# Designing a minibinder for a DUF922 domain-containing protein

The target is a DUF922 domain-containing protein from Amylibacter sp. SFDW26.

Target sequence: MKWVGLKFAKALRIPALILGLTSTAYAQDIPLMQENWLRYKVNGTDIPGLKHSISIRGPDGFWAFTEWRLRATELCFVTVTVNYYIPEIRDRSAVPANVLVKWDRMIENLITHEKKHGQNGFEAAKEVMANKCENAVEITKRWAEKDRLLDQKTRHGVLDGVFLE

Starting minibinder: MALTIEEFKKADPPSKDGGMQLPLPTEDEDGNKFKDFIALSPDKPPDFENLTPEERREKMERLVEIMIKLHKKREEQ

The two are predicted to dock like this:
């Protein structure tokens, strides 16, 4: 009895094992991101009424805001939680369709604008993780400054279409 | 750990555009160690930059109060 499979296995497997050692995969660690949408209710049957309701019921007269919170554990597991605060019409059936069209356009633009703030939080978390949680205060300050610059450049989203007219 | 009004009051004043960063405690009440950072980006009327530093802080304080209430409401659902 001859073990042909044993000879064949030895010759073929040694080169395959060498090739297997050259097969490297990049491990990518990305932070966990959670996004939460928090709504405040407004009333009105026309554009001036809705804008007035935002000024009273919005968070201190702001139309919206984004909060991002970065958490890093001792092992440098990084999460970012983003909270978006935006207005919502309490009773849409009380609002004329032509007003709702303008409202829905503004809200879509507002959501897009606030998500840019959330993206800065995610980028901050990615950089903190990539730097092994060293310099986290300086890194997060730099990304928070990008939030300020975004609002400065867009006039708090007005240039992104966050307006009711 | 949740942001409190007392932690907000210790923070640096907000910028002219209302942005703030609030470093939080590095340990919770159970002794788990972590690092927390919060950034706030409010969208406001165009004249926010014309407020005094005290007026900006008062508006941001009210914003933080609203945020805390909304977080508590969500946790109780």
């Amino acid at each position: 009895m001859k073990w042909v499979g044993l000879k064949f296995a030895k010759a073929l497997r040694i080169p395959a094992l060498i090739l297997g050692l050259t097969s490297t995969a990049y491990a990518q660690d990305i932070p966990l991101m959670q996004e939460n949408w928090l709504r405040y209710k407004v009333n009105g049957t026309d554009i001036p009424g809705l804008k007035h309701s935002i000024s009273i019921r919005g968070p201190d007269g702001f139309w919206a805001f984004t909060e991002w919170r970065l958490r890093a554990t001792e092992l440098c597991f990084v999460t970012v939680t983003v909270n978006y605060y935006i207005p919502e019409i309490r009773d849409r059936s009380a609002v004329p369709a032509n007003v709702l069209v303008k409202w829905d356009r503004m809200i879509e633009n507002l959501i897009t604008h606030e998500k840019k703030h959330g993206q800065n939080g995610f980028e901050a978390a990615k950089e903190v993780m990539a730097n092994k949680c060293e310099n986290a205060v300086e890194i997060t300050k730099r990304w928070a400054e990008k939030d300020r610059l975004l609002d400065q450049k867009t006039r708090h989203g007005v240039l992104d279409g966050v307006f009711l007219e | 750990m949740a942001l409190t009004i007392e932690e907000f009051k210790k923070a640096d004043p907000p910028s002219k555009d209302g942005g703030m960063q609030l470093p939080l405690p590095t340990e919770d009440e159970d002794g788990n160690k972590f690092k927390d950072f919060i950034a706030l980006s409010p969208d406001k009327p165009p004249d926010f930059e014309n407020l005094t530093p005290e007026e900006r802080r008062e508006k941001m304080e009210r914003l933080v109060e609203i945020m805390i209430k909304l977080h508590k409401k969500r946790e109780e659902q």

All structures and outcomes here are computed predictions, not laboratory measurements.

## The binder's second strand and the loop beyond it

The first step, Lys44→Pro, was predicted to improve binding. In the loop after the binder's second strand, proline touched target Phe62 and His156, just as lysine had. Its ring restricts the backbone and may have steadied the loop, although the contacts alone did not explain the gain. The edit was carried forward.

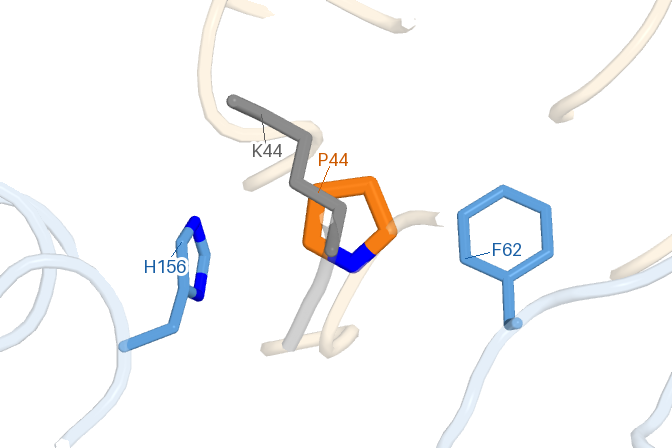
Lys44→Pro beside target Phe62 and His156, with the old side chain in gray, the new one in orange and target residues in blue. Each close-up shows one of several predicted models, with close polar atoms joined by dashes; the text follows the consensus of the predictions, so the two can differ.

Step 2 combined Leu3→Glu, Leu40→Tyr and Pro45→Leu, and was expected to hurt. The variant could not be placed reliably on the target. Previously, Leu3 had grazed target Arg69, strand residue Leu40 had met target Glu67, and loop residue Pro45 had rested against target Gly61 and Phe62. No single edit could be blamed, and none was kept.

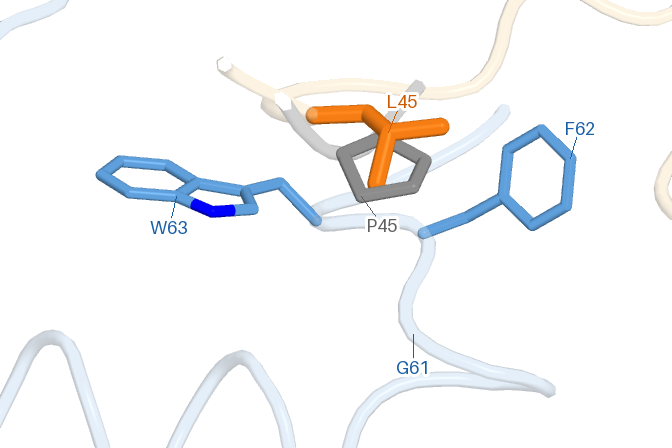
Pro45→Leu near target Gly61, Phe62 and Trp63, with the variant laid onto the earlier design's pose.

In step 3, Asp36→Ile alone was expected to reduce affinity sharply. This second-strand aspartate had formed salt bridges with target Arg69 and Arg71, and the variant had no dependable binding arrangement. A hydrocarbon side chain cannot balance the arginines' positive charge, which probably explains the result. Asp36 stayed.

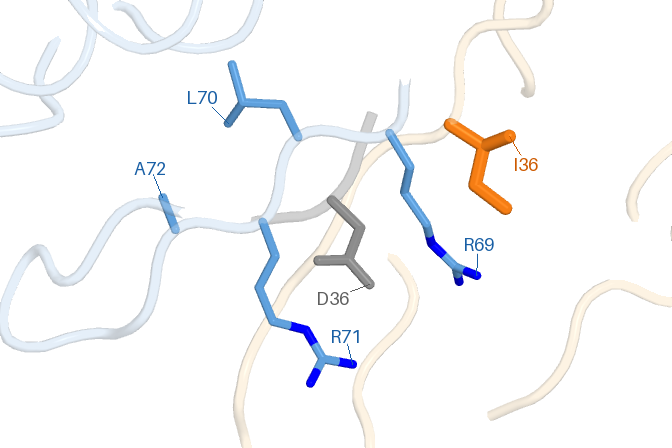
Asp36→Ile near target Arg69 and Arg71, with the variant laid onto the earlier design's pose.

With Ser41→Ile, Phe48→Val and Arg74→Leu, step 4 was predicted to bind worse. Ile41 retained the strand's backbone hydrogen bond to target Thr66 and touched target His117 and Asp147, but lacked serine's hydrogen bond to His117. In the loop, the shorter Val48 lost hold of target Phe62, while Leu74 in the second helix settled against target Leu38. The lost polar and aromatic contacts may both have mattered, and the edits were dropped.

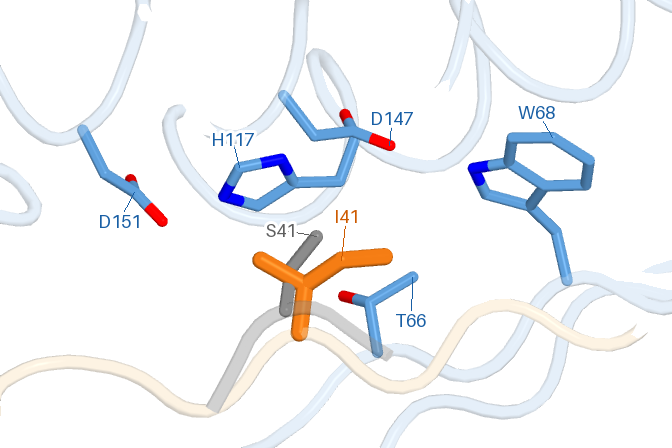
Ser41→Ile among target Thr66, Trp68, His117, Asp147 and Asp151.

## The two strands and the second helix

Step 5 introduced Gln21→Phe, Ser41→Asn and Ile66→Phe, and predicted binding improved greatly. On the first strand, Gln21 had only brushed the target, whereas phenylalanine lay against target Thr140, Lys141 and Ala144. Asn41 hydrogen-bonded to target Asp147 instead of His117, while still touching the histidine. In the second helix, Ile66 had met target Pro59 and Asp60; Phe66 spread across target Tyr40, Gly58, Pro59 and Phe65.

The rings plausibly buried more nonpolar surface while the amide suited its polar surroundings, but their contributions could not be separated. All three edits joined the best design so far.

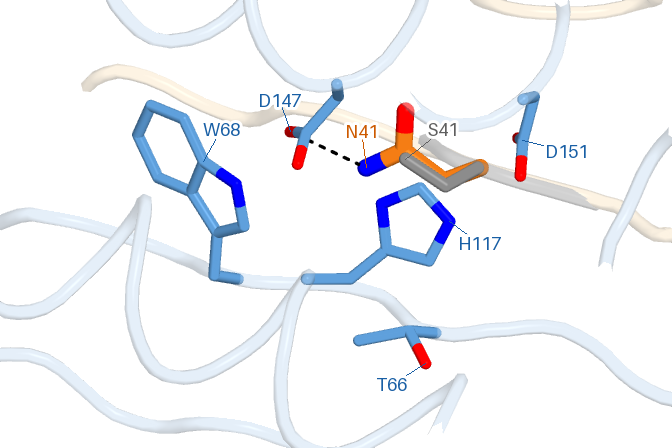
Ser41→Asn among target Thr66, Trp68, His117, Asp147 and Asp151.

The pair Asp36→Thr and Met67→Lys, in step 6, was predicted to be very damaging. Thr36 touched target Arg69 but formed neither of aspartate's salt bridges. In the helix, Lys67 kept methionine's contacts with target Phe65 and Tyr85 and paired with target Glu67. Step 3 suggests that losing the aspartate was costly, though a charge beside aromatic rings may also have hurt. Both edits were discarded.

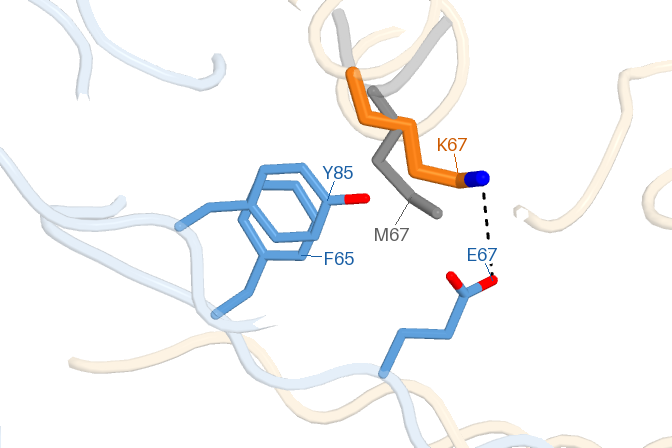
Met67→Lys beside target Phe65, Glu67 and Tyr85.

Step 7 made Phe34→Val and Lys59→Arg, and was expected to hurt considerably. On the second strand, valine still reached target Arg71 but lost phenylalanine's contact with target Thr73. In the helix, arginine preserved lysine's salt bridge and hydrogen bond with target Asp60 but no longer touched target Phe62. These modest losses did not fully explain so large an effect. Neither edit was retained.

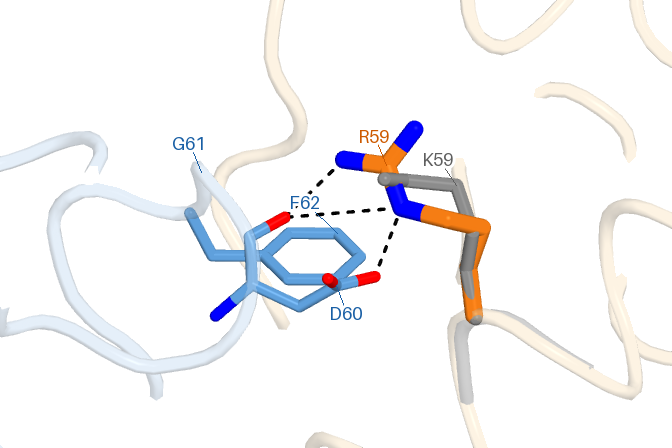
Lys59→Arg beside target Asp60, Gly61 and Phe62.

Pro23→Tyr and Phe34→Asn followed in step 8 and together were expected to enhance affinity. On the first strand, tyrosine lay against target Val137, which proline had scarcely reached. Asn34 kept the contacts with target Arg71 and Thr73, so an aromatic ring appeared unnecessary at this polar site. Neighbouring Lys33 gained backbone hydrogen bonds to target Glu74, suggesting that the pairing of binder and target strands had lengthened. This became the best design so far.

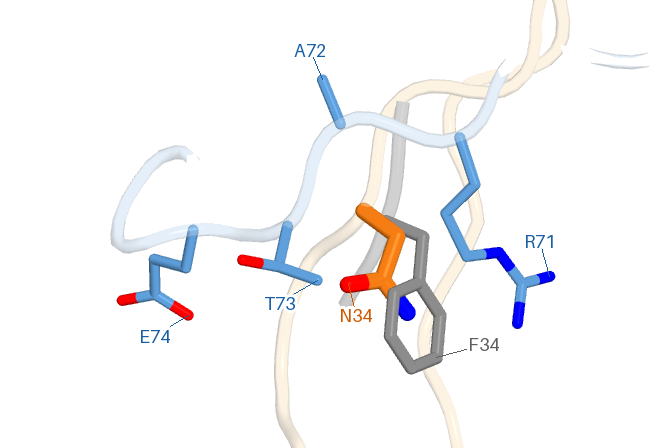
Phe34→Asn beside target Arg71, Ala72, Thr73 and Glu74.

## The helix face and the ends of the paired strand

For step 9, with Lys33→Leu, Pro44→Tyr and Leu70→Arg, predicted binding was greatly reduced. Leu33 kept the bonds to target Glu74, which needed only its backbone. Tyr44 touched target Phe62 but lost His156. In the helix, Leu70 had sat against target Leu38 and Tyr40, whereas arginine left them for target Tyr85. A charged side chain probably suited that nonpolar patch poorly, though the loop edit could also have contributed. The set was dropped.

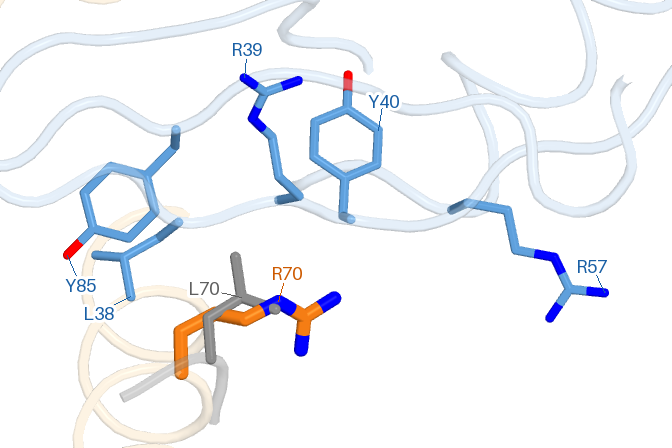
Leu70→Arg among target Leu38, Arg39, Tyr40, Arg57 and Tyr85.

Two helix edits, Leu63→Phe and Phe66→Ala, were expected to reduce affinity in step 10. Phe63 met the same target residues as leucine: Pro59, Phe62 and Phe65. Ala66 kept only target Pro59, leaving Tyr40, Gly58 and Phe65 beyond its reach. The likely cost was lost hydrophobic coverage, for which the neighbouring ring did not compensate. Leu63 and Phe66 stayed.

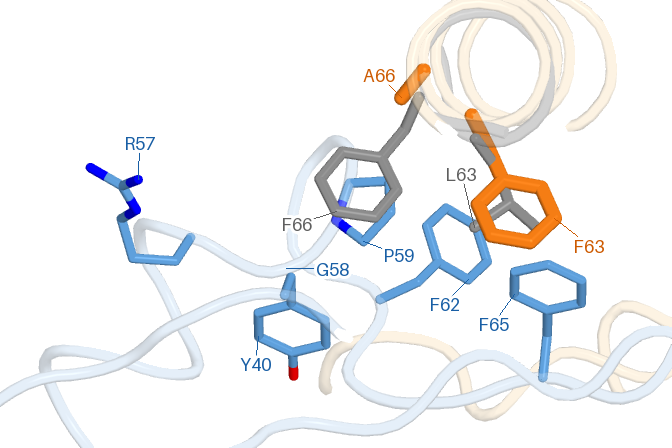
Leu63→Phe and Phe66→Ala beside target Tyr40, Gly58, Pro59, Phe62 and Phe65.

Step 11 paired Phe21→Asn with Ile38→Val and was predicted to bind worse. Position 21 left target Thr140, Lys141 and Ala144 to touch target Arg148 and hydrogen-bond to Asp151. On the second strand, position 38 exchanged target Arg69 for Glu67, and binder Tyr23 also lost its side-chain packing against target Val137. The first strand seemed to have shifted, with new hydrogen bonds failing to repay lost packing. Neither edit was kept.

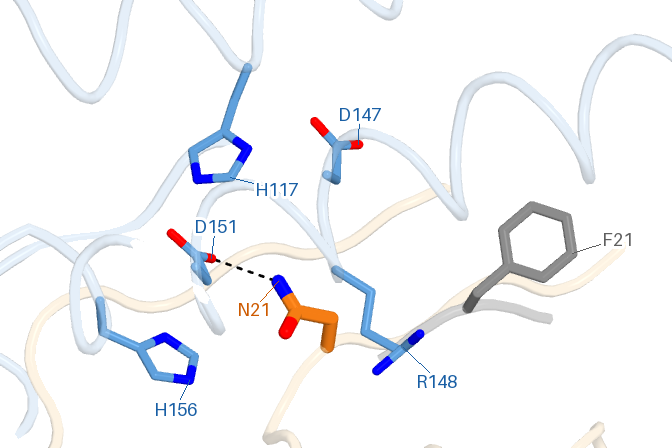
Phe21→Asn near target Asp147, Arg148 and Asp151, with the old binder laid onto the new pose.

Together, Lys33→Arg, Pro42→Val and Phe66→Asn were predicted to be highly damaging in step 12. Arg33 added a salt bridge to target Glu74. Near the strand's other end, Val42 kept proline's contacts with target Phe62 and His156 and added Phe65. However, Asn66 touched only target Pro59, as alanine had. Uncovering the aromatic patch was again a plausible cause, although removing a proline might also have loosened the binder. The edits were set aside.

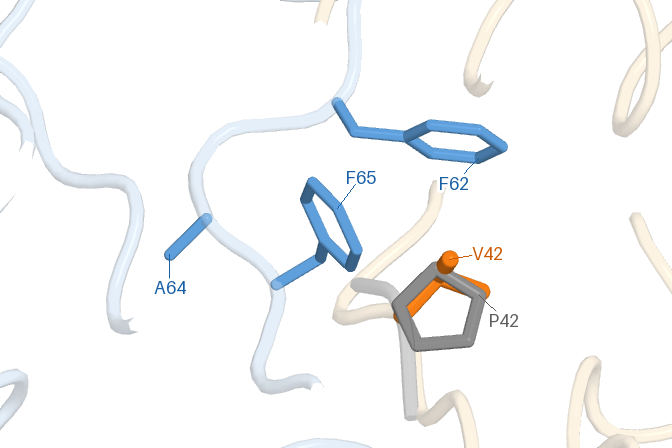
Pro42→Val beside target Phe62, Ala64 and Phe65.

## The helix and the middle of the paired strand

On its own, Met67→Trp was expected to hurt in step 13. Tryptophan retained methionine's contacts with target Phe65, Glu67 and Tyr85, and added hydrogen bonds to the latter two. The contacts therefore did not explain the outcome; perhaps the rigid, bulky ring fitted less comfortably than a flexible chain. Met67 remained.

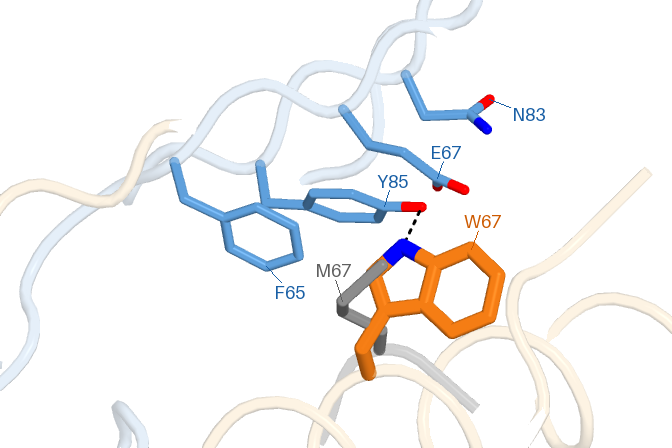
Met67→Trp beside target Phe65, Glu67, Asn83 and Tyr85.

Step 14 comprised Glu7→Tyr, Asn41→Thr and Pro44→Trp, and predicted binding was much reduced. In the first helix, Tyr7 lost glutamate's salt bridge to target Arg69 and found no lasting partner. Binder Asp36 lost its bridge to that arginine too. Thr41 reproduced asparagine's contacts, while Trp44 kept target His156 but lost Phe62. The lost charge pairs and altered loop thus seemed likelier causes than the threonine. None of the edits was carried forward.

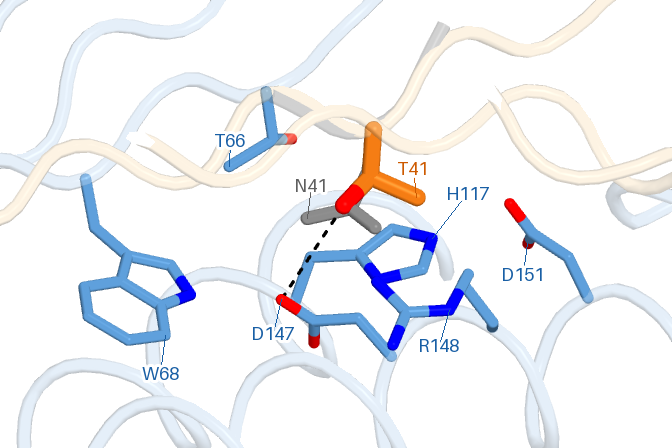
Asn41→Thr among target Thr66, Trp68, His117, Asp147, Arg148 and Asp151.

In step 15, Ala39→Leu was predicted to be damaging. Leucine kept alanine's backbone bond and side-chain contact with target Trp68, and reached target Ala144 and Asp147. However, binder Asn41 lost its packing against target His117 and Asp147, and Leu40 lost target Glu67. The larger side chain probably crowded the site and displaced its neighbours, so Ala39 stayed.

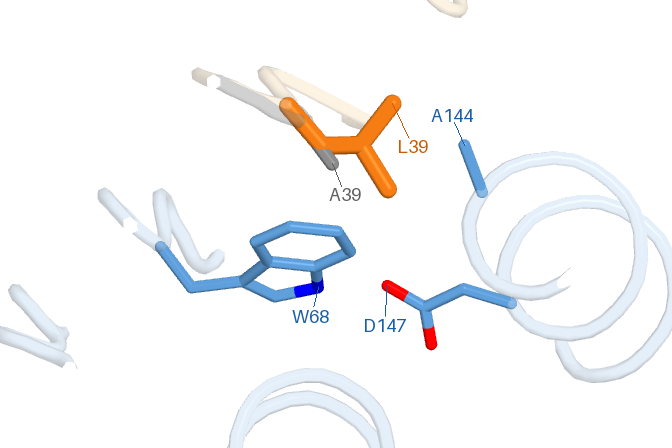
Ala39→Leu beside target Trp68, Ala144 and Asp147.

## The whole interface

The best design overall came from step 8 and carried Gln21→Phe, Pro23→Tyr, Phe34→Asn, Ser41→Asn, Lys44→Pro and Ile66→Phe. It was predicted to bind far better than the starting design, with a confidently modelled interface.

Final minibinder: MALTIEEFKKADPPSKDGGMFLYLPTEDEDGNKNKDFIALNPDPPPDFENLTPEERREKMERLVEFMIKLHKKREEQ

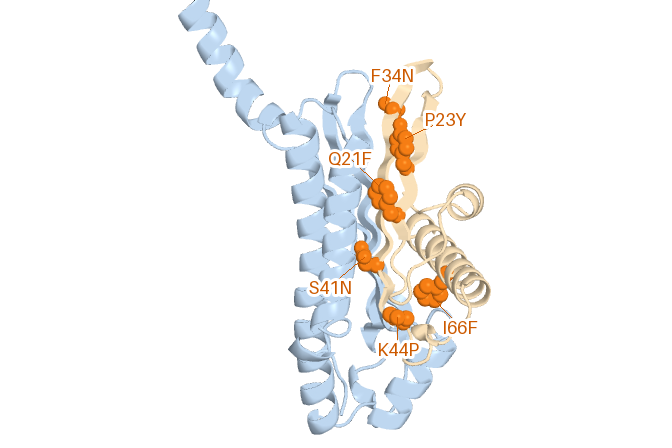
The whole final complex, with the target in pale blue, the binder in pale orange and side chains that differ from the start as orange spheres.

The predictions favored a binder whose residues 33 to 43 paired, backbone to backbone, with the target from Glu74 to Trp63. Along that strand, single edits supported an acidic residue at 36, facing target Arg69 and Arg71, and a small one at 39, against target Trp68.

Other preferences rested largely on combined edits and were less certain. They included asparagine at 41 near target Asp147, and aromatic rings at 21 and 23 against the target helix bearing Val137 to Ala144. On the binder's second helix, the predictions favored a large aromatic residue at 66 and leucine at 70, covering the patch formed by target Leu38, Tyr40, Pro59 and Phe65. Single edits also favored proline over lysine at 44 and methionine over tryptophan at 67.

The changes to avoid, by these predictions, were removing the charge at 36, enlarging 39 or 67 and, more tentatively, shrinking 21 or 66 or placing a charge at 70. An added hydrogen bond or salt bridge did not by itself ensure better predicted binding.